The target is a protein annotated as an aldo/keto reductase from a Gammaproteobacteria bacterium, and the chain used here may be just one domain of it.

Target sequence: MTKPIPEKVELTTKEKLNQETAILTWKELEVYFAQGKLLTVDPSCDLIEVASKISDNDAEQLEHLIEKNLIQFATPNWINQNCKDETQLWTVVIAPYIVCQLYTHQKLNDTCIPLKNSESACQ

Starting binder, an 81-residue minibinder: SPARTALMLPYLMFKHAKLESKSEYESIIGTLAGMIEMAKMKEKEAEKEGDEELLEDFRELRKGFEELKEEYEKEAEEMNN

Predicted starting complex, target first:
Amino acid sequence: MTKPIPEKVELTTKEKLNQETAILTWKELEVYFAQGKLLTVDPSCDLIEVASKISDNDAEQLEHLIEKNLIQFATPNWINQNCKDETQLWTVVIAPYIVCQLYTHQKLNDTCIPLKNSESACQ
Amino acid sequence: SPARTALMLPYLMFKHAKLESKSEYESIIGTLAGMIEMAKMKEKEAEKEGDEELLEDFRELRKGFEELKEEYEKEAEEMNN
Repeated sequence: MTKPIPEKVELTTKEKLNQETAILTWKELEVYFAQGKLLTVDPSCDLIEVASKISDNDAEQLEHLIEKNLIQFATPNWINQNCKDETQLWTVVIAPYIVCQLYTHQKLNDTCIPLKNSESACQ
Repeated sequence: SPARTALMLPYLMFKHAKLESKSEYESIIGTLAGMIEMAKMKEKEAEKEGDEELLEDFRELRKGFEELKEEYEKEAEEMNN
């Protein structure tokens, strides 16, 4: 049967956010920090769960996360403590903001197997 | 809505901010002034389109930002003493 994308009425918010997540370096994110658009998420949190709360404007759960300092606008101190130019961060866009979290190598083990036939032309 | 997210998230962050220096207060006070002006613009747009629910949302956000700005201005003044 065809791939189910046409049959699925719509992706859930979390499925969309997961597809839109990318790894960027601090050097690539620096301009968004300068613009006041960058949010950081504590490593103890699931980035996609937090991003979905922002996307849904779930004020009650967001207040809880903020009170625990689990999300914040990026600060110079945080950057100085955690980032060099090449530091990698998981990144997702929740307009007008960009939400990021320090990258861990364990995410690579959770990556779906790429579509091999589609990748034969990559490179 | 991106416009609602743009205002809601900073409002919650500033509501719970723990500031220690006058420089931090003055930076946030300036940002709050900008958020108030953005909320006013969005109120006007929602009113023009007849969207009463969105108008009330932005009106509440504007009032919340105004109250926060006033509170932070008072706290910044007390740091001079």

The site on the target combines helix residues (Ile54, Ala59, Leu62, Glu63, Ile66, Glu67), strand residues (Leu39, Ile71, Gln72, Phe73, Tyr97) and loop residues (Asn57, Asp58, Ala95, Pro96). The binder meets it with its first helix. Every structure and binding effect here comes from calculation rather than experiment. Each trial mutates the binder's current lead, initially the starting design, and is compared with it.

Trial 1. If we make P10I, do we lose affinity?

Prediction: Yes, affinity falls sharply. Pro10, in the binder's first helix, rests against the target's Tyr97, but with isoleucine there is no reliable bound structure. Removing a proline often favors a helix, yet here the branched replacement may fit poorly beside the target's aromatic rings. We keep the starting design.

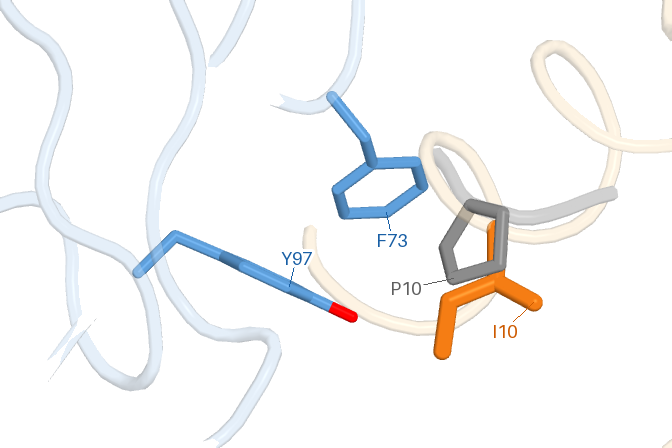
P10I beside the target's Phe73 and Tyr97, with the old side chain gray, the new one orange and target residues blue. Dashes in these pictures mark polar contacts in a single prediction; the text follows the consensus of the predictions, so the two can differ.

Trial 2. Would L9I disrupt binding to the target?

Prediction: No, it enhances binding. The binder's Leu9 lies against the target's Leu39, Ile54 and Tyr97; isoleucine keeps these and adds Phe73. Branching closer to the backbone seems to suit this hydrophobic pocket. Elsewhere, binder Thr5 gains target Pro96 and binder Lys15 settles against Glu63, while binder Pro10 and His16 ease away from Tyr97 and Ile66, respectively. L9I is carried forward.

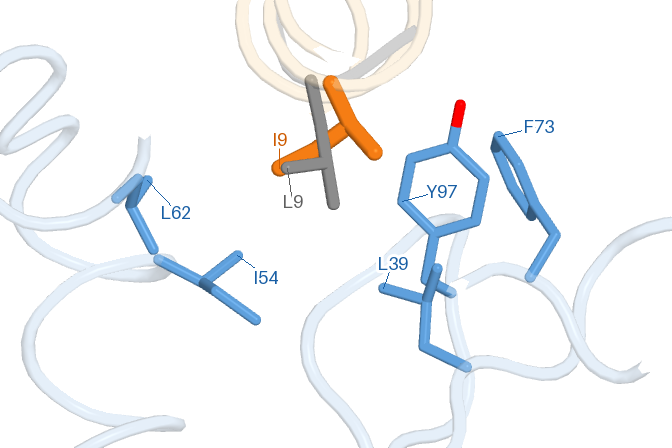
L9I among the target's Leu39, Ile54, Leu62, Phe73 and Tyr97.

Trial 3. Would you expect H16Y to help this binder engage the target?

Prediction: No, engagement seems unaffected. Like histidine, tyrosine at binder position 16 hydrogen-bonds to the target's Glu63 and leans on Glu63 and Glu67, so either polar ring appears to serve. Binder Leu12 loses Ala59, and Lys15 its packing against Glu63, at no evident cost. The current lead stays.

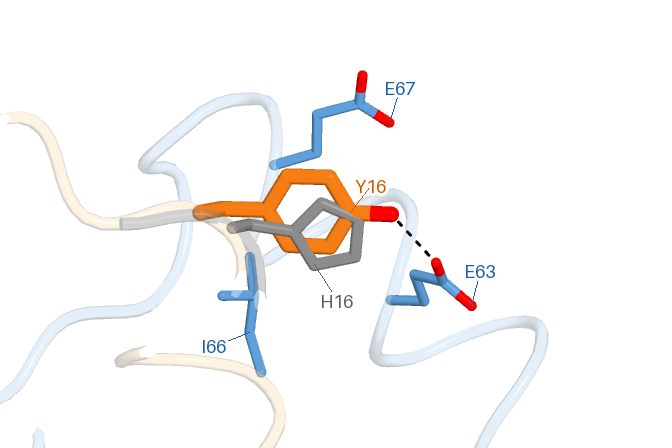
H16Y with the target's Glu63, Ile66 and Glu67.

Trial 4. Does L12R compromise binding relative to the current lead?

Prediction: Yes, it compromises it severely. The binder's Leu12 covers Ala59, Leu62 and Ile66 on the target's helix, and the arginine variant finds no convincing placement. A long, charged side chain probably cannot reproduce leucine's fit on this nonpolar patch, even with Glu63 nearby. Leu12 remains.

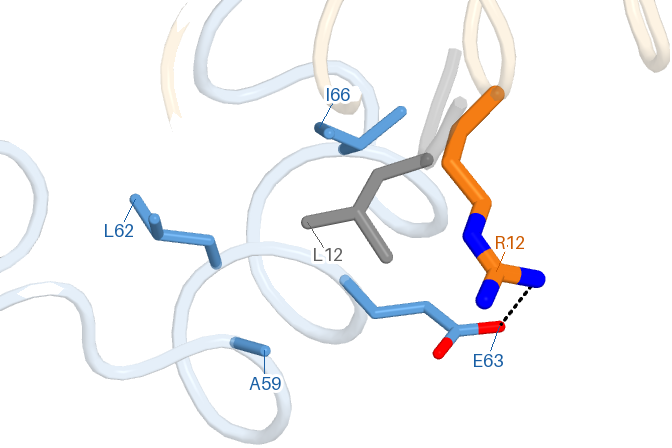
L12R with the target's Ala59, Leu62, Glu63 and Ile66.

Trial 5. If we make A6F, L12W and H16R together, do we lose affinity?

Prediction: Yes, a great deal. The binder's Ala6 sits against the target's Pro96 and makes a backbone hydrogen bond to Tyr97, Leu12 covers the nonpolar patch, and His16 bonds to Glu63. Afterward, no dependable complex emerges. The large rings at 6 and 12 may crowd the interface, but we cannot single out a cause. None is kept.

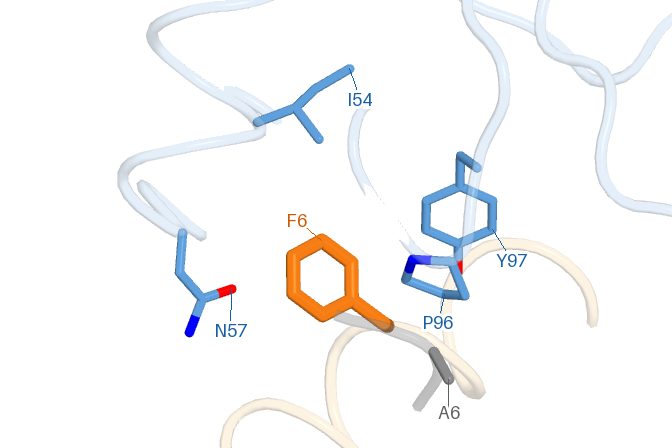
A6F near the target's Ile54, Asn57, Pro96 and Tyr97.

Trial 6. Would L12V disrupt binding to the target?

Prediction: Yes, binding is badly disrupted. Valine is hydrophobic too, yet the model can no longer place the binder with confidence. Being shorter, it may fail to span the target's Ala59, Leu62 and Ile66. Taken with L12R, this suggests that position 12 needs leucine's particular reach and shape, so leucine stays.

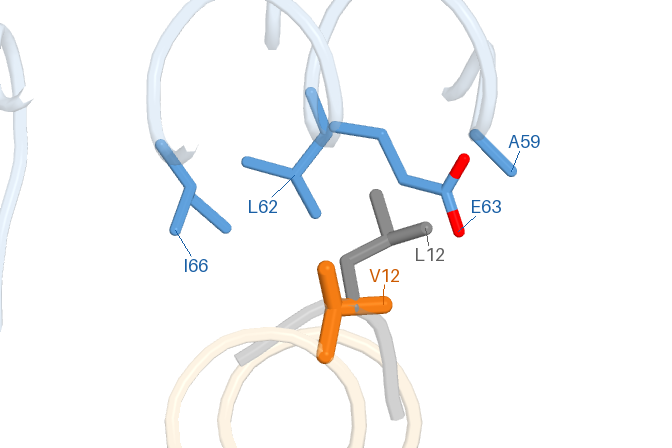
L12V with the target's Ala59, Leu62, Glu63 and Ile66.

Trial 7. Would you expect P2K to help this binder engage the target?

Prediction: No, it should greatly hinder engagement. At the start of the binder's helix, lysine touches the target's Ala95 just as proline does. However, binder Arg4 loses Asn57 and Thr5 loses Pro96 and Tyr97, while Pro10 picks up Phe73. A flexible, charged residue may seat this end poorly against the nonpolar loop. The mutation is dropped.

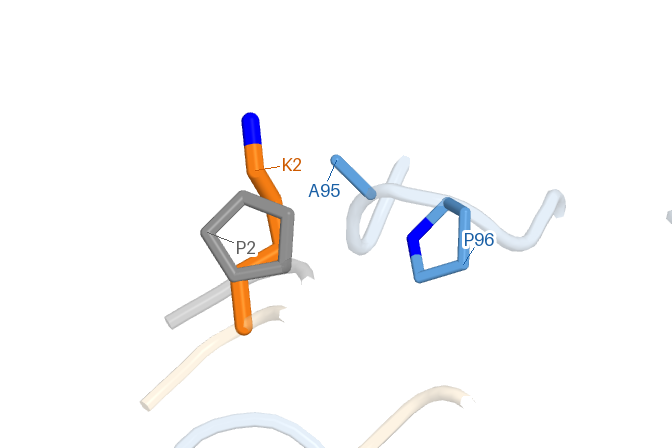
P2K beside the target's Ala95 and Pro96.

Trial 8. Does combining P2I, H16Y, K48A and E60K compromise binding relative to the current lead?

Prediction: No, it's an improvement. The binder's Ile2 extends proline's contact with the target's Ala95 to include Pro96, and Tyr16 preserves histidine's contacts. As in trial 3, binder Leu12 loses Ala59 and Lys15 its packing on Glu63. Positions 48 and 60, in the binder's second and third helices, make no lasting target contact before or after. Since H16Y alone is neutral, the added nonpolar contact from Ile2 is a plausible contributor, though it is not tested separately. All four mutations join the current lead.

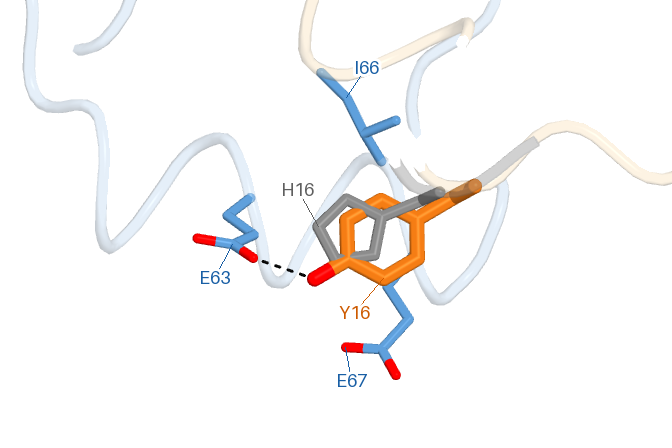
H16Y alongside the target's Glu63, Ile66 and Glu67.

Trial 9. If we make P10K, L12F, K15Y and Y16H, do we lose affinity?

Prediction: Yes, affinity drops steeply, and no trustworthy binding mode remains. In the current lead, binder Pro10 only grazes the target's Phe73 and Tyr97, Leu12 meets Leu62, Glu63 and Ile66, and both Lys15 and Tyr16 bond to Glu63. Tyrosine cannot replace Lys15's salt bridge, and phenylalanine alters the sensitive position 12. Histidine serves at 16 in earlier designs, making it a weaker suspect. The set is discarded.

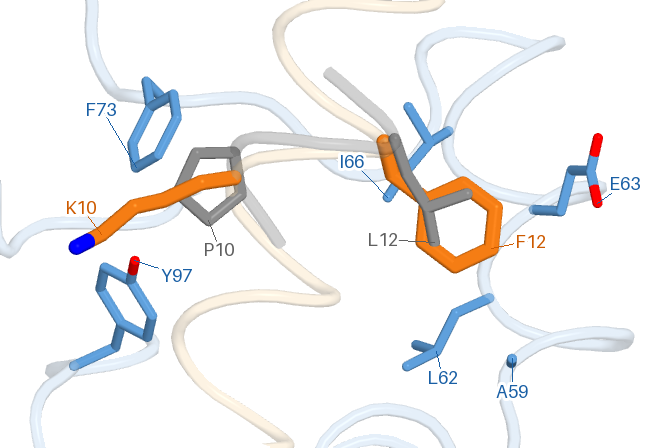
L12F and P10K laid onto the earlier design's pose, with the target's Leu62, Glu63, Ile66, Phe73 and Tyr97.

Trial 10. Would S1N, P10Q and F14M together disrupt binding to the target?

Prediction: No, they enhance binding. Where the binder's Pro10 merely brushes the aromatic rings, Gln10 lies against the target's Phe73, although binder Ile9 gives up Leu39. Positions 1 and 14 have no consistent target contact either way. Glutamine, unbranched near the backbone and comfortable in a helix, may fit where isoleucine does not, but the gain belongs to the three mutations together. All are carried forward.

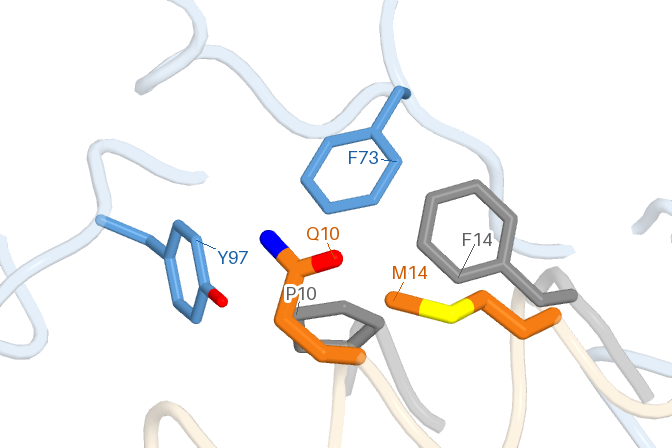
P10Q and F14M, with the target's Phe73 and Tyr97.

Trial 11. Would you expect A6G, E24Q and E77K to help this binder engage the target?

Prediction: No, they should hinder it considerably, leaving no credible complex. Glycine removes the methyl group that binder Ala6 sets against the target's Pro96, and can loosen a helix. Binder Glu24 and Glu77, in the second and third helices, have no steady hold on the target, so contacts cannot explain any part they play. The current lead stands.

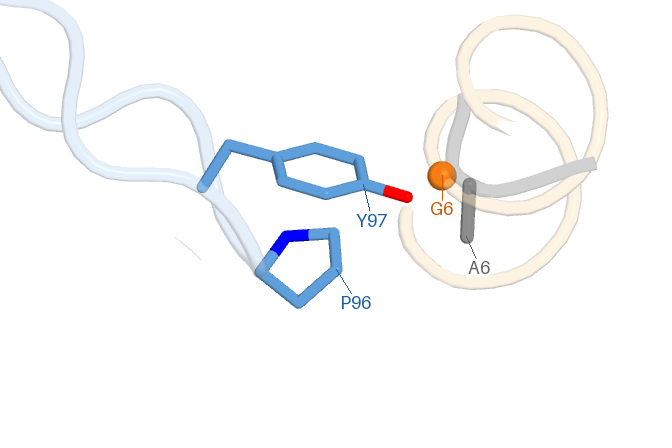
A6G beside the target's Pro96 and Tyr97.

Trial 12. Does the set R4T, T5D, Q10M and M13D compromise binding relative to the current lead?

Prediction: Yes, heavily. Beforehand, binder Arg4 touches the target's Asn57, Thr5 touches Pro96, Gln10 touches Phe73, and Met13 nestles among Ile66, Ile71, Gln72 and Phe73. Afterward, the binder's position is uncertain. Burying aspartate's charge in Met13's largely hydrophobic pocket is a likely penalty, although the other mutations may contribute. None goes forward.

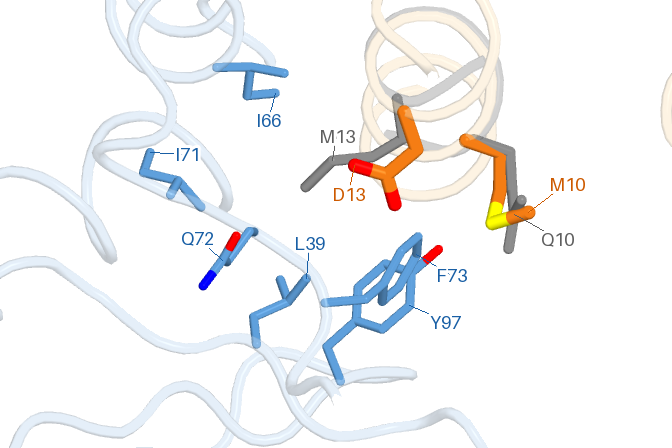
M13D and Q10M laid onto the earlier design's pose, with the target's Ile66, Ile71, Gln72, Phe73 and Tyr97.

Trial 13. If we make A6G, S27E and G34M, do we lose affinity?

Prediction: No, affinity is roughly kept. Binder Gly6 loses the packing against the target's Pro96 but retains the backbone hydrogen bond to Tyr97, and Ile9 trades Phe73 for Leu39. Positions 27 and 34, in the binder's second helix, stay clear of steady target contact. Glycine can therefore be tolerated, and the loss in trial 11 seems to depend on the accompanying mutations. The current lead is unchanged.

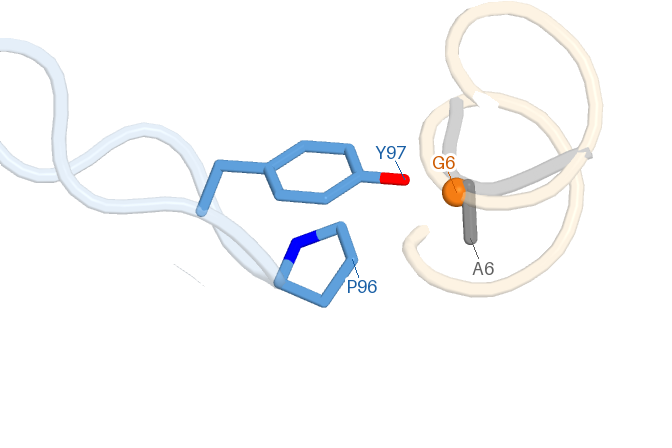
A6G with the target's Pro96 and Tyr97.

Trial 14. Would M8L, L12Y, M13F and Y16T disrupt binding to the target?

Prediction: Yes, profoundly, with no well-defined complex left. The binder's Met8 lies along the target's Asn57, Ala59 and Leu62, and Leu12 and Met13 flank Ile66. Rigid rings at 12 and 13 may overfill that space, while threonine at 16 may fall short of Glu63. These effects cannot be separated, and none of the mutations is kept.

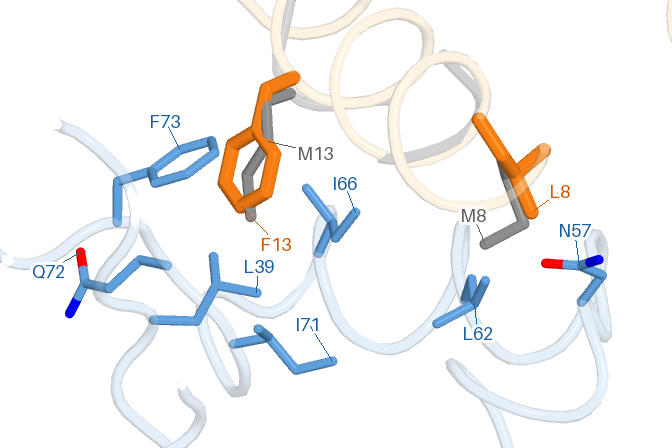
M13F and M8L among the target's Asn57, Leu62, Ile66, Ile71, Gln72 and Phe73.

Trial 15. Would you expect I2P, M8F, I9L and Y16H to help this binder engage the target?

Prediction: No, engagement should suffer greatly, and the variant cannot be reliably positioned. Three mutations restore starting residues, undoing binder Ile2 at the target's Ala95 and Pro96, Ile9 at Ile54, Phe73 and Tyr97, and Tyr16 at Glu63. The starting design does dock with those residues, so suspicion falls on the new ring at 8, which may fit poorly by Ala59 and Leu62, or on the combination. We keep the current lead.

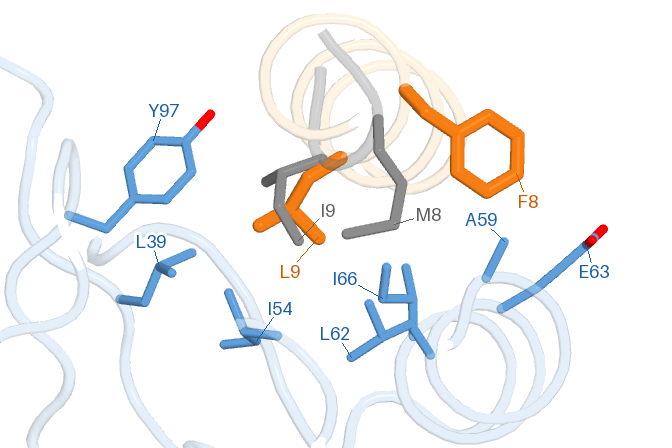
I9L and M8F near the target's Leu39, Ile54, Ala59, Leu62 and Tyr97.

Trial 16. Does A6L compromise binding relative to the current lead?

Prediction: Yes, drastically, and no convincing bound structure appears. Binder Ala6 sits close enough to the target's Pro96 and Tyr97 for its backbone to hydrogen-bond to the latter. Leucine probably prevents that approach, which also fits the loss in the phenylalanine variant and the conditional tolerance of glycine. Alanine stays.

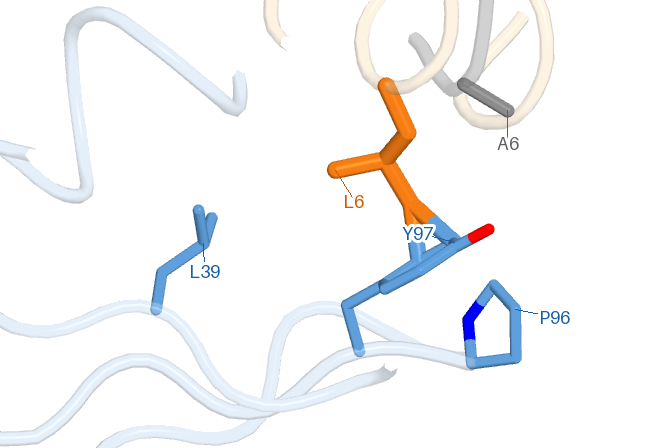
A6L with the target's Leu39, Pro96 and Tyr97.

The best design overall is the one from trial 10, carrying S1N, P2I, L9I, P10Q, F14M, H16Y, K48A and E60K. It is predicted to bind far better than the start, with a confidently modelled interface.

Final sequence: NIARTALMIQYLMMKYAKLESKSEYESIIGTLAGMIEMAKMKEKEAEAEGDEELLEDFRKLRKGFEELKEEYEKEAEEMNN

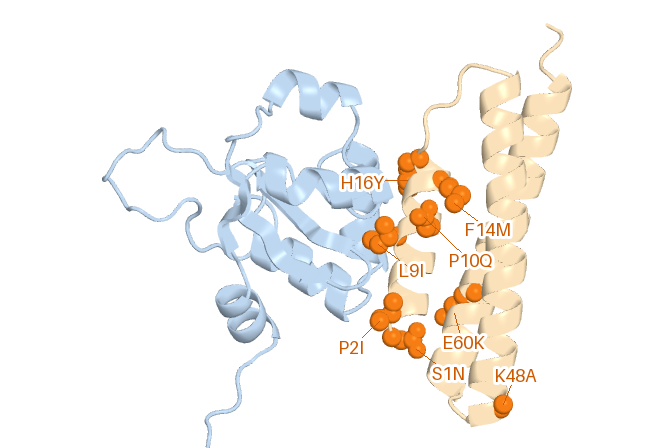
The final complex, with the target pale blue, the binder pale orange and side chains that differ from the start as orange spheres.

What does this target want from a binder? The predictions favor one helix with a closely fitted hydrophobic face: Ile9 against the target's Ile54, Phe73 and Tyr97, Leu12 against Leu62 and Ile66, and flexible methionines at 8 and 13 on either side. Position 6 should stay small, so that its backbone can reach Tyr97. The favored design also sets Ile2 and Thr5 against the target's Pro96, Arg4 by Asn57 and Gln10 on Phe73. For the target's Glu63, it offers a positive Lys15 and a hydrogen-bonding ring at 16, where tyrosine and histidine look comparable.

The predictions argue most directly against lysine at 2, leucine at 6, isoleucine at 10, and arginine or valine at 12. Aromatic rings at 6, 8, 12 or 13, aspartate at 13 and loss of Lys15 also look risky, though that evidence comes only from combined mutations.